Student: The target is an HPt domain-containing protein from Bacillota, with this sequence: MGNFKSVFEAYGGDYDVTMSRFMGKETLYMKILGMMFQDENLKKLGTAIEENDLDAAFEAAHTLKGVAGNLGLTPFYDSVCRIVEPIRNREEREDYTQMYQEIQDEFSRVDELWKELSALGN

The starting nanobody, numbered sequentially along its chain, is: EVQLVESGGGLVQPGRSLTLSCAASGFTIGDIPSGWYRQAPGKQRELVAAILYRYAYYADSVKGRFTISRDNAKNSIYLQMNSLRPEDTALYYCAAPNQGRPIKWYWGQGTQVTVSS

This is the structural model for those sequences.
């Protein structure tokens, strides 16, 4: 239980690939991951979907996809990818609210990951 | 030749500003975190600022005074340093990865910033 790699991979991330993006420095990874919880793009995506503003929705979702991918948050990344492509095409769909709920659920799992990884550093 | 070159350092008085530039040649900076570190004499190197897309991290000691940015068209990373203090005196390094696989990390030679009282 006491190492970063096993916790990260239990979540569903690829530790070696991900850490190569952060020079193998778990402390840098944690600093950037921590900033994602201050990020407003998840809230902006929800608001944009509620208002049927697909331009704003794409901007927010595309940013979330990039960040999630770079942080190696594969389950969260996959949930964001499911909404990005129909929004990119500006498709009118009734299931965007359900896709957004799935993204929020996956983000709560990222929050759990964050807490578990933070406890290792303390 | 593959290299990462910092510029913009110098000797300045407290309260003044400097802009550091970090230009990559021979490779394209990847879409993964890159940023600035500094090392003062007798101290360990510390992360000053890092950027990933529009996410910018700053050390507490520089937050509100420094701004990191990245210009992909110029293949460059910048650090705007305002309200400089003597404790900002250090050798400043940028670090950036290539865009390829495997990912390789490059460091510049460093640019000296001296804030003299």
């Amino acid at each position: 239980m006491g190492n970063f790699k096993s916790v990260f991979e239990a979540y569903g991330g690829d530790y070696d690939v991900t850490m190569s993006r952060f020079m193998g420095k778990e402390t840098l990874y944690m600093k950037i991951l921590g900033m994602m919880f201050q990020d407003e793009n998840l809230k902006k995506l929800g608001t944009a979907i509620e208002e049927n503003d697909l331009d704003a929705a794409f901007e927010a979702a595309h940013t979330l996809k990039g960040v999630a991918g770079n942080l190696g948050l594969t389950p969260f990344y996959d949930s964001v990818c499911r909404i990005v492509e129909p929004i990119r095409n500006r498709e009118e769909r009734e299931d965007y609210t359900q896709m957004y709920q799935e993204i929020q659920d996956e983000f709560s799992r990222v929050d759990e990951l964050w807490k578990e990884l933070s406890a290792l550093g303390n | 030749e593959v290299q990462l070159v910092e510029s913009g350092g110098g000797l300045v008085q407290p309260g003044r500003s400097l802009t550091l530039s970090c230009a990559a040649s021979g490779f394209t900076i990847g879409d993964i975190p890159s940023g600035w570190y500094r090392q003062a004499p007798g101290k360990q190197r510390e992360l000053v600022a890092a950027i990933l897309y529009r996410y910018a991290y700053y050390a507490d000691s520089v937050k509100g005074r420094f701004t990191i940015s990245r210009d992909n068209a110029k293949n460059s990373i910048y650090l705007q340093m305002n309200s400089l203090r003597p404790e900002d005196t250090a050798l400043y390094y940028c670090a950036a990865p290539n865009q390829g696989r495997p990912i390789k990390w490059y460091w510049g030679q460093g640019t000296q910033v001296t804030v003299s009282s």

Tutor: All the structures and binding effects here are computed rather than measured.

Student: In the binder's CDR2, Arg54 sits near the target's Lys44. Were the binder to carry R54T, how would it fare against the starting design, our first reference?

Tutor: Likely better. Thr54 makes no lasting contact with the target, so the benefit probably comes from removing repulsion between two positive side chains. R54T is carried into the reference.

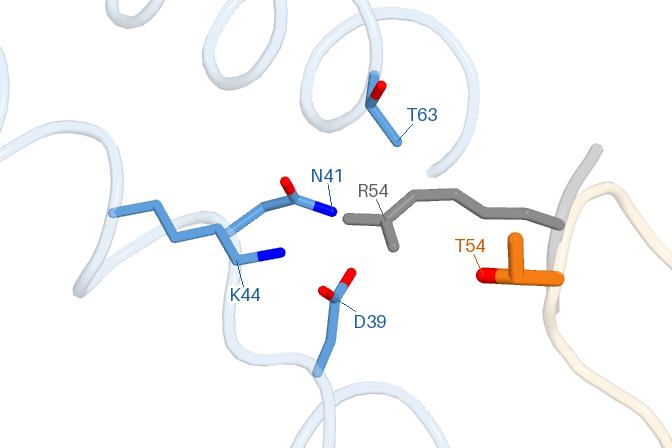
R54T near target Asp39, Asn41, Lys44 and Thr63, with the old side chain in gray, the new one in orange and target residues in blue. Here and below, any dashes link polar atoms that lie close in one sampled model; the text goes by what most predictions agree on, which may be fewer bonds.

Student: Ala56, also in CDR2, only grazes the target's Met35. What does A56P do to predicted affinity?

Tutor: It lowers it. Proline grazes Met35 too, so the contacts don't explain the drop, though its ring may constrain the backbone unfavorably. Ala56 stays.

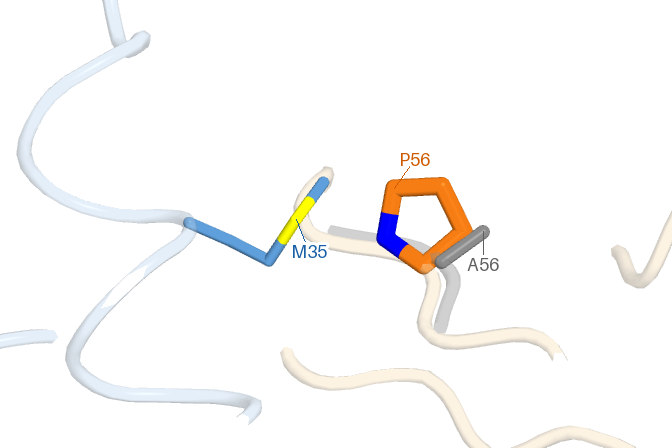
A56P beside target Met35.

Student: Its neighbor Tyr55 lies against the target's Met35, Met36, Asp39 and Val67, and hydrogen-bonds to Asp39. Where does the Y55F candidate land relative to the reference?

Tutor: On par, by prediction. Phenylalanine keeps the packing but lacks the hydroxyl for the hydrogen bond. That suggests the ring does most of the work on this largely nonpolar patch. The reference keeps Tyr55.

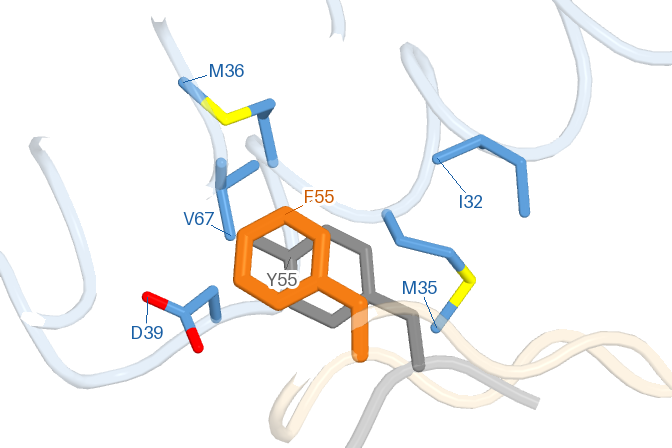
Y55F with target Ile32, Met35, Met36, Asp39 and Val67.

Student: Tyr53 in CDR2 rests on Gly66 and Val67 in a target helix. Quick check on Y53S: gain, loss or wash?

Tutor: A predicted wash. Serine just brushes Val67, so the large ring seems dispensable in this reference, at least when something small replaces it. The mutation is not kept.

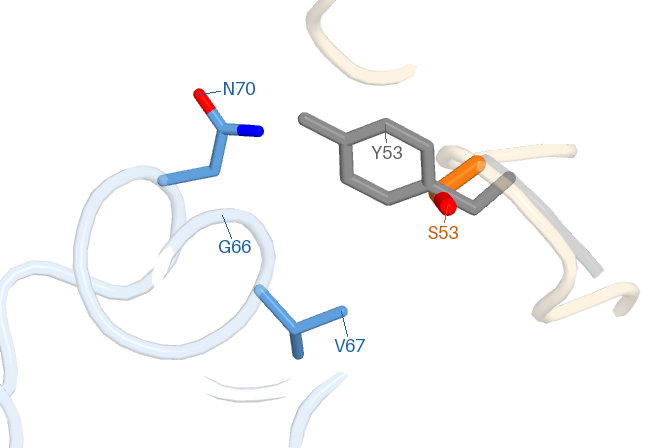
Y53S with target Gly66, Val67 and Asn70.

Student: In CDR3, Ile103 leans on the target's Arg21. How would a binder with I103L fare?

Tutor: Likely on par with the reference. Leucine settles against the target's Ser20 instead, apparently trading one contact for a comparable one with a side chain of the same size. Ile103 remains.

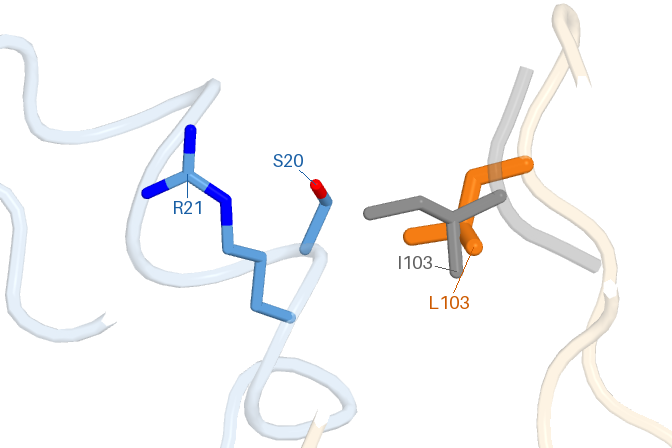
I103L with target Ser20 and Arg21.

Student: Leu52 in CDR2 touches the target's Asn70. What does L52Y do to affinity?

Tutor: It lowers predicted affinity sharply. This candidate cannot be placed reliably on the target, so there are no new contacts to interpret. Perhaps tyrosine is too bulky for the space that leucine occupies. Leu52 stays.

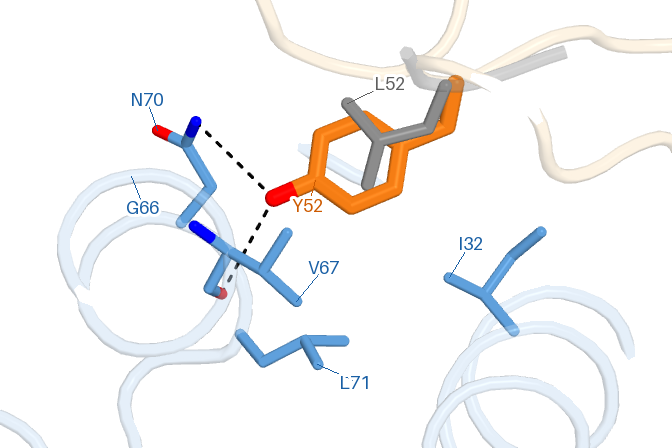
L52Y with target Ile32, Gly66, Val67, Asn70 and Leu71.

Student: Asn98 in CDR3 has no consistent contact with the target. Where does N98S land?

Tutor: Above the reference in the predictions, and it is carried forward. Ser98 has no consistent contact either, but other binder residues gain packing: framework Leu47 on the target's Leu28, Pro97 on its Arg21 and Arg101 on its Val17. Meanwhile, the binder's Ile32 leaves Arg21. The smaller side chain may let CDR3 settle differently and improve the fit indirectly.

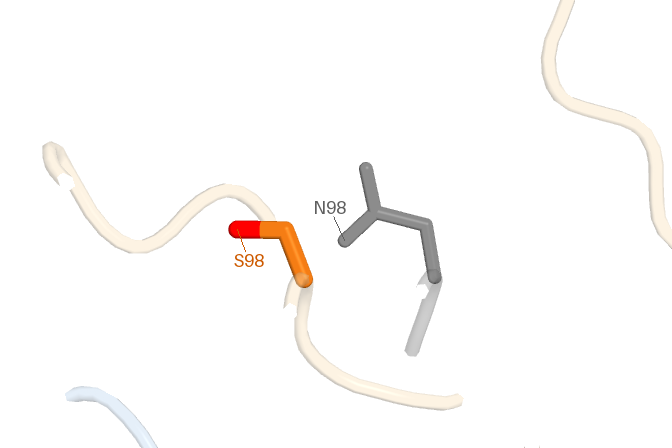
N98S, with no target residue near enough to be drawn.

Student: Gly100, in the same loop, also lacks a stable partner on the target. Is G100S a gain, a loss or a wash?

Tutor: A predicted gain, so it joins the reference. Ser100 finds no partner itself, but the adjacent Arg101 now forms a salt bridge with the target's Asp14. Serine is less flexible than glycine and may steady the loop where those opposite charges can meet.

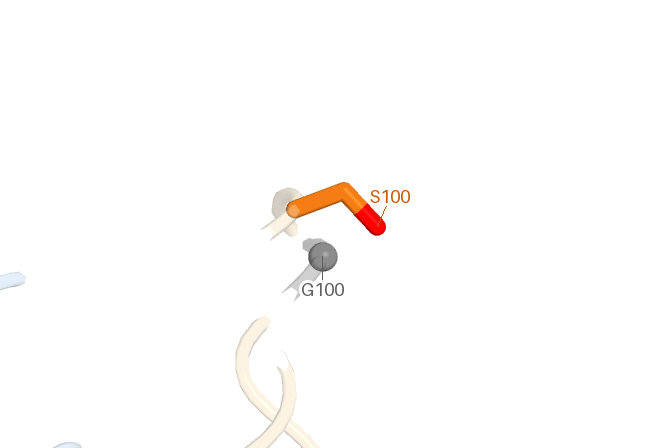
G100S, with no target residue close enough to show.

Student: The binder's Tyr53 now covers the target's Thr63, Gly66 and Val67. Were it to become lysine, Y53K, how would the candidate fare?

Tutor: Likely far worse than the reference, which stands. Lysine reaches Gly66 and Val67 but not Thr63. The binder's Pro33, Leu47 and Tyr55 lose their respective contacts with the target's Asn70, Leu28 and Ile32. Others appear, including a hydrogen bond from binder Tyr57 to target Lys31. A plausible cost is placing a charge over an uncharged stretch of helix.

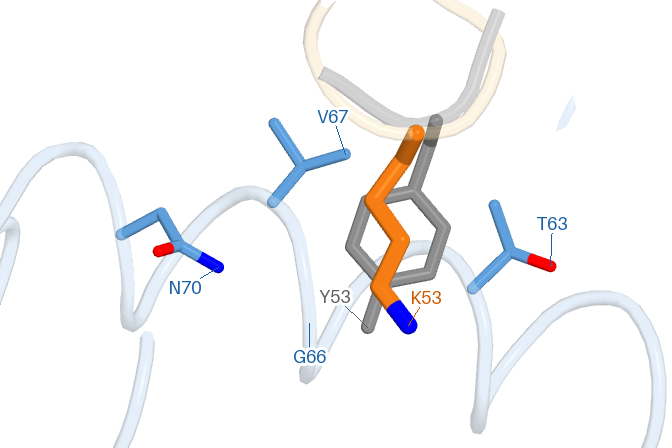
Y53K with target Thr63, Gly66, Val67 and Asn70.

Student: Starting from that same tyrosine and its contacts, what does Y53N do to affinity?

Tutor: It is predicted to lower it greatly, so Tyr53 stays. Asparagine touches the target's Val67 and hydrogen-bonds to Asn70, but binder Pro33 comes away from Arg21 and Asn70, and binder Leu47 from Leu28. New packing by binder Ile32 and Leu52 evidently doesn't compensate. Serine was tolerated, albeit in an earlier reference, so losing the ring may not be the whole cause. Lysine and asparagine may both pull the interface into a poorer arrangement.

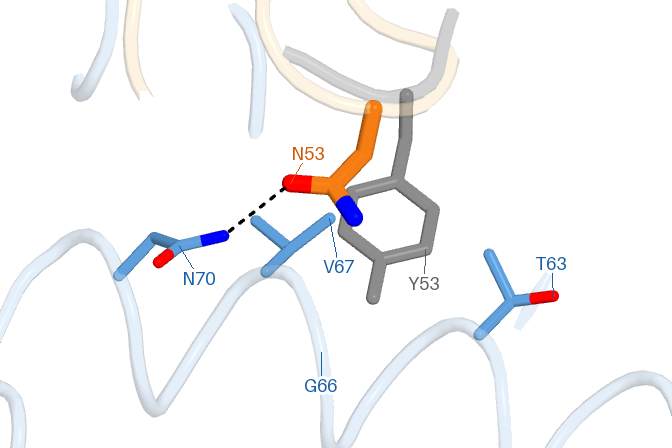
Y53N with target Thr63, Gly66, Val67 and Asn70.

Student: Pro97 in CDR3 sits against the target's Arg21. Where does P97L land relative to the reference?

Tutor: Far below it, as modelled, and it is set aside. Leucine still meets Arg21, and binder Tyr57 gains contact with target Met35. However, binder Asp31 loses its backbone hydrogen bond to Asn70, Pro33 its packing on target Phe22, and Arg101 its salt bridge to Asp14. Proline's rigidity may help hold the loops in position.

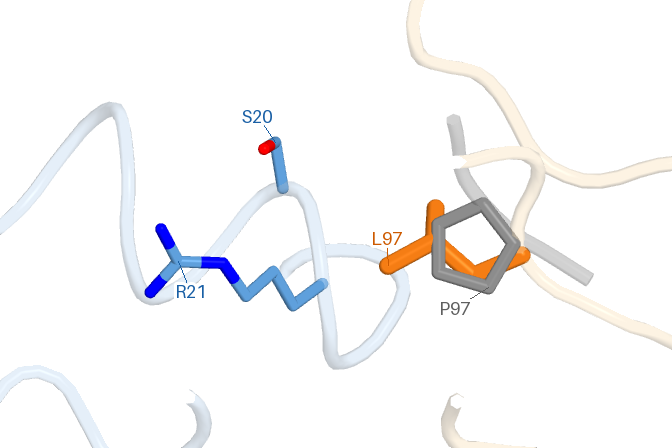
P97L with target Ser20 and Arg21.

Student: And P97E, replacing the same proline beside Arg21: gain, loss or wash?

Tutor: A large predicted loss, leaving the reference unchanged. Glutamate packs against Arg21 and even forms a salt bridge with it, while binder Leu52 and Tyr57 gain packing. Yet the interactions lost with leucine disappear again. An attractive charge pair apparently cannot replace what proline does for the backbone.

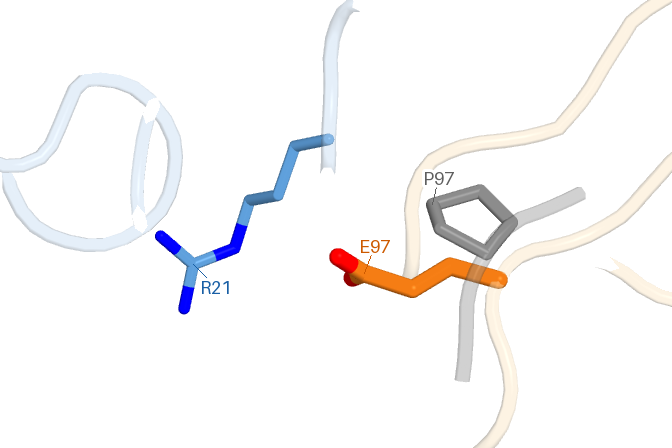
P97E beside target Arg21.

Student: The binder's Ile103 now touches both Ser20 and Arg21 on the target. How would I103L fare in this reference?

Tutor: Likely worse, so isoleucine stays. Leucine keeps only Ser20, and binder Arg101 loses both Asp14 and Val17. Those contacts arose after the earlier I103L candidate, which may explain why a once neutral mutation now carries a cost.

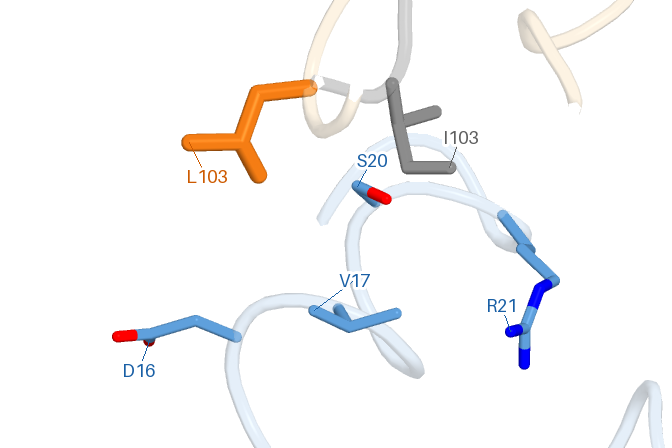
I103L with target Asp16, Val17, Ser20 and Arg21.

Student: Back at binder Pro97, resting on Arg21, what does P97T do to affinity?

Tutor: Computed affinity falls steeply, and Pro97 is retained. Threonine still touches Arg21 and no other contact changes, so the contacts offer no explanation. With nonpolar, charged and polar replacements all faring badly, proline's backbone constraint is the likeliest common factor.

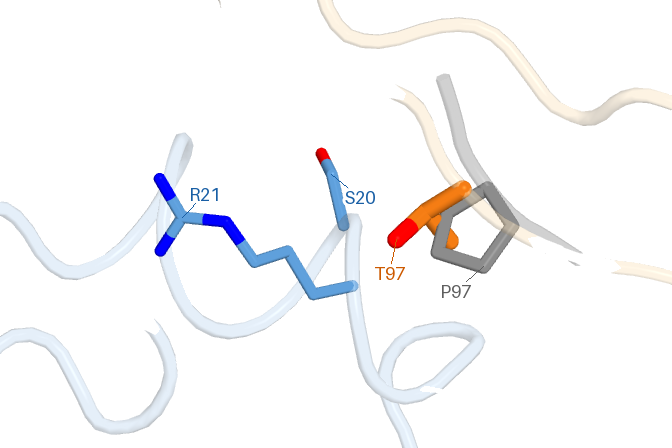
P97T with target Ser20 and Arg21.

Student: Pro33 in CDR1 lies against the target's Arg21, Phe22 and Asn70. Where does the P33V candidate land?

Tutor: Above the reference, by prediction, and it takes over that role. Valine keeps the packing on Arg21 and Phe22 and makes a backbone hydrogen bond to Asn70. Unlike proline, it has a backbone NH to donate, which probably allows that bond while the side chain stays compact and nonpolar.

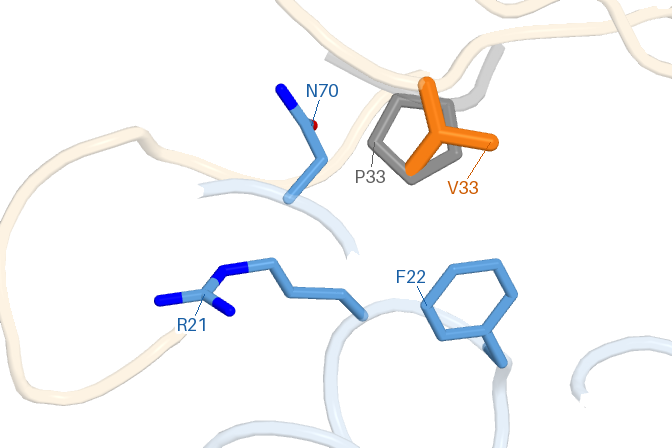
P33V with target Arg21, Phe22 and Asn70.

Student: With Val33 now engaging Arg21, Phe22 and Asn70, is V33L a gain, a loss or a wash?

Tutor: A wash in the predictions, so Val33 stays. Leucine keeps Phe22 and the backbone bond to Asn70. It gives up Arg21, which binder Ile103 picks up. That fits the idea that a free backbone NH and a nonpolar side chain matter more here than exact shape.

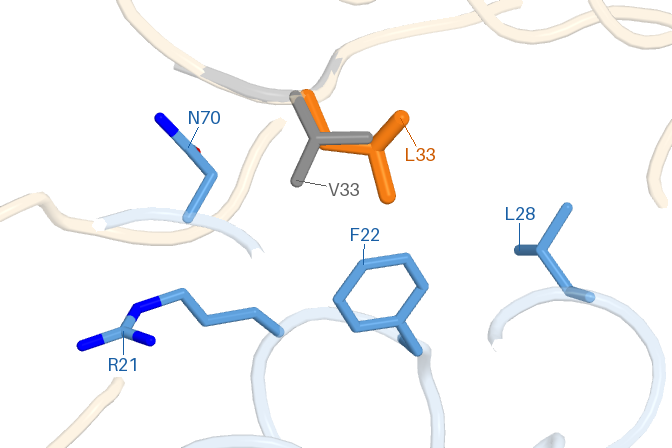
V33L with target Arg21, Phe22, Leu28 and Asn70.

Student: Arg101 in CDR3 pairs with the target's Asp14 and lies along Val17. Were the binder to carry R101Y, how would it fare?

Tutor: Likely worse than the reference. Tyrosine preserves the Val17 contact but cannot form the salt bridge, which suggests that the positive charge contributes beyond packing alone. Arg101 is kept.

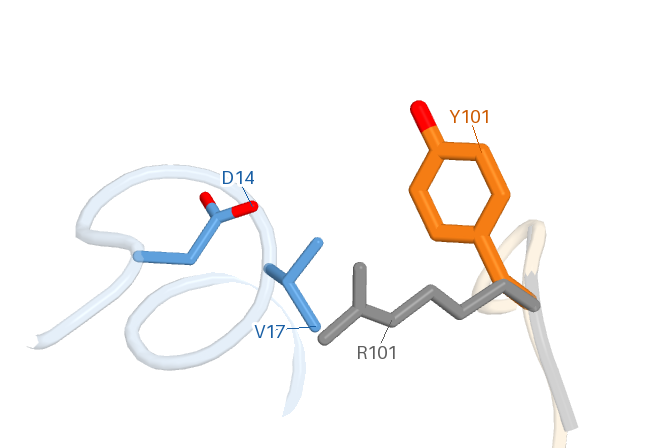
R101Y with target Asp14 and Val17.

Student: Which design is best overall?

Tutor: The one carrying P33V/R54T/N98S/G100S. It is predicted to bind far better than the start, and its interface is modelled with confidence. Its sequence is: EVQLVESGGGLVQPGRSLTLSCAASGFTIGDIVSGWYRQAPGKQRELVAAILYTYAYYADSVKGRFTISRDNAKNSIYLQMNSLRPEDTALYYCAAPSQSRPIKWYWGQGTQVTVSS

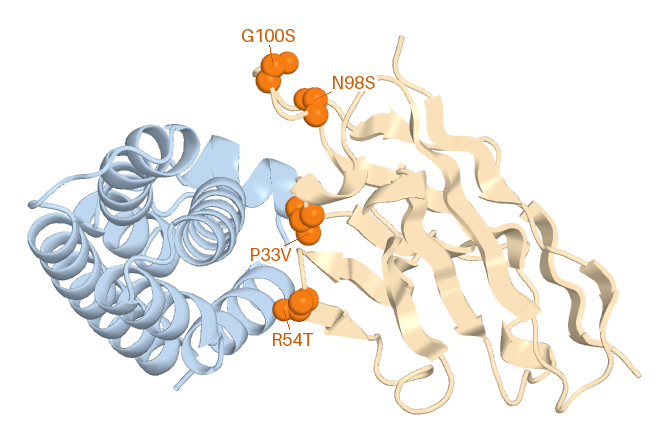
The whole final complex, with the target in pale blue, the binder in pale orange and the side chains of P33V/R54T/N98S/G100S as orange spheres.

Student: So what does this target want from a binder?

Tutor: The predictions favor nonpolar packing across its helices, supported by well-placed polar bonds. In CDR2, that means an aromatic ring at 55 against the target's Met35, Met36 and Val67, leucine at 52 by Asn70, and neutral threonine at 54 near Lys44. Tyrosine suits 53, although serine was tolerated early on. In CDR1, they favor valine or leucine at 33 against Phe22, with the backbones of 31 and 33 bonding to Asn70.

In CDR3, they favor proline at 97, arginine at 101 for the target's Asp14, isoleucine at 103, and serines at 98 and 100, which seem to shape the loop. The binder's Tyr37, Trp105 and Trp107 also gather around target Met23, and its Leu47 and Tyr57 meet target Leu28, but no mutation tests their importance.

They argue against arginine at 54, tyrosine at 52 or 101, lysine or asparagine at 53, proline at 56, and replacing Pro97. A new hydrogen bond or salt bridge is not enough to expect tighter binding when contacts elsewhere are lost along with it.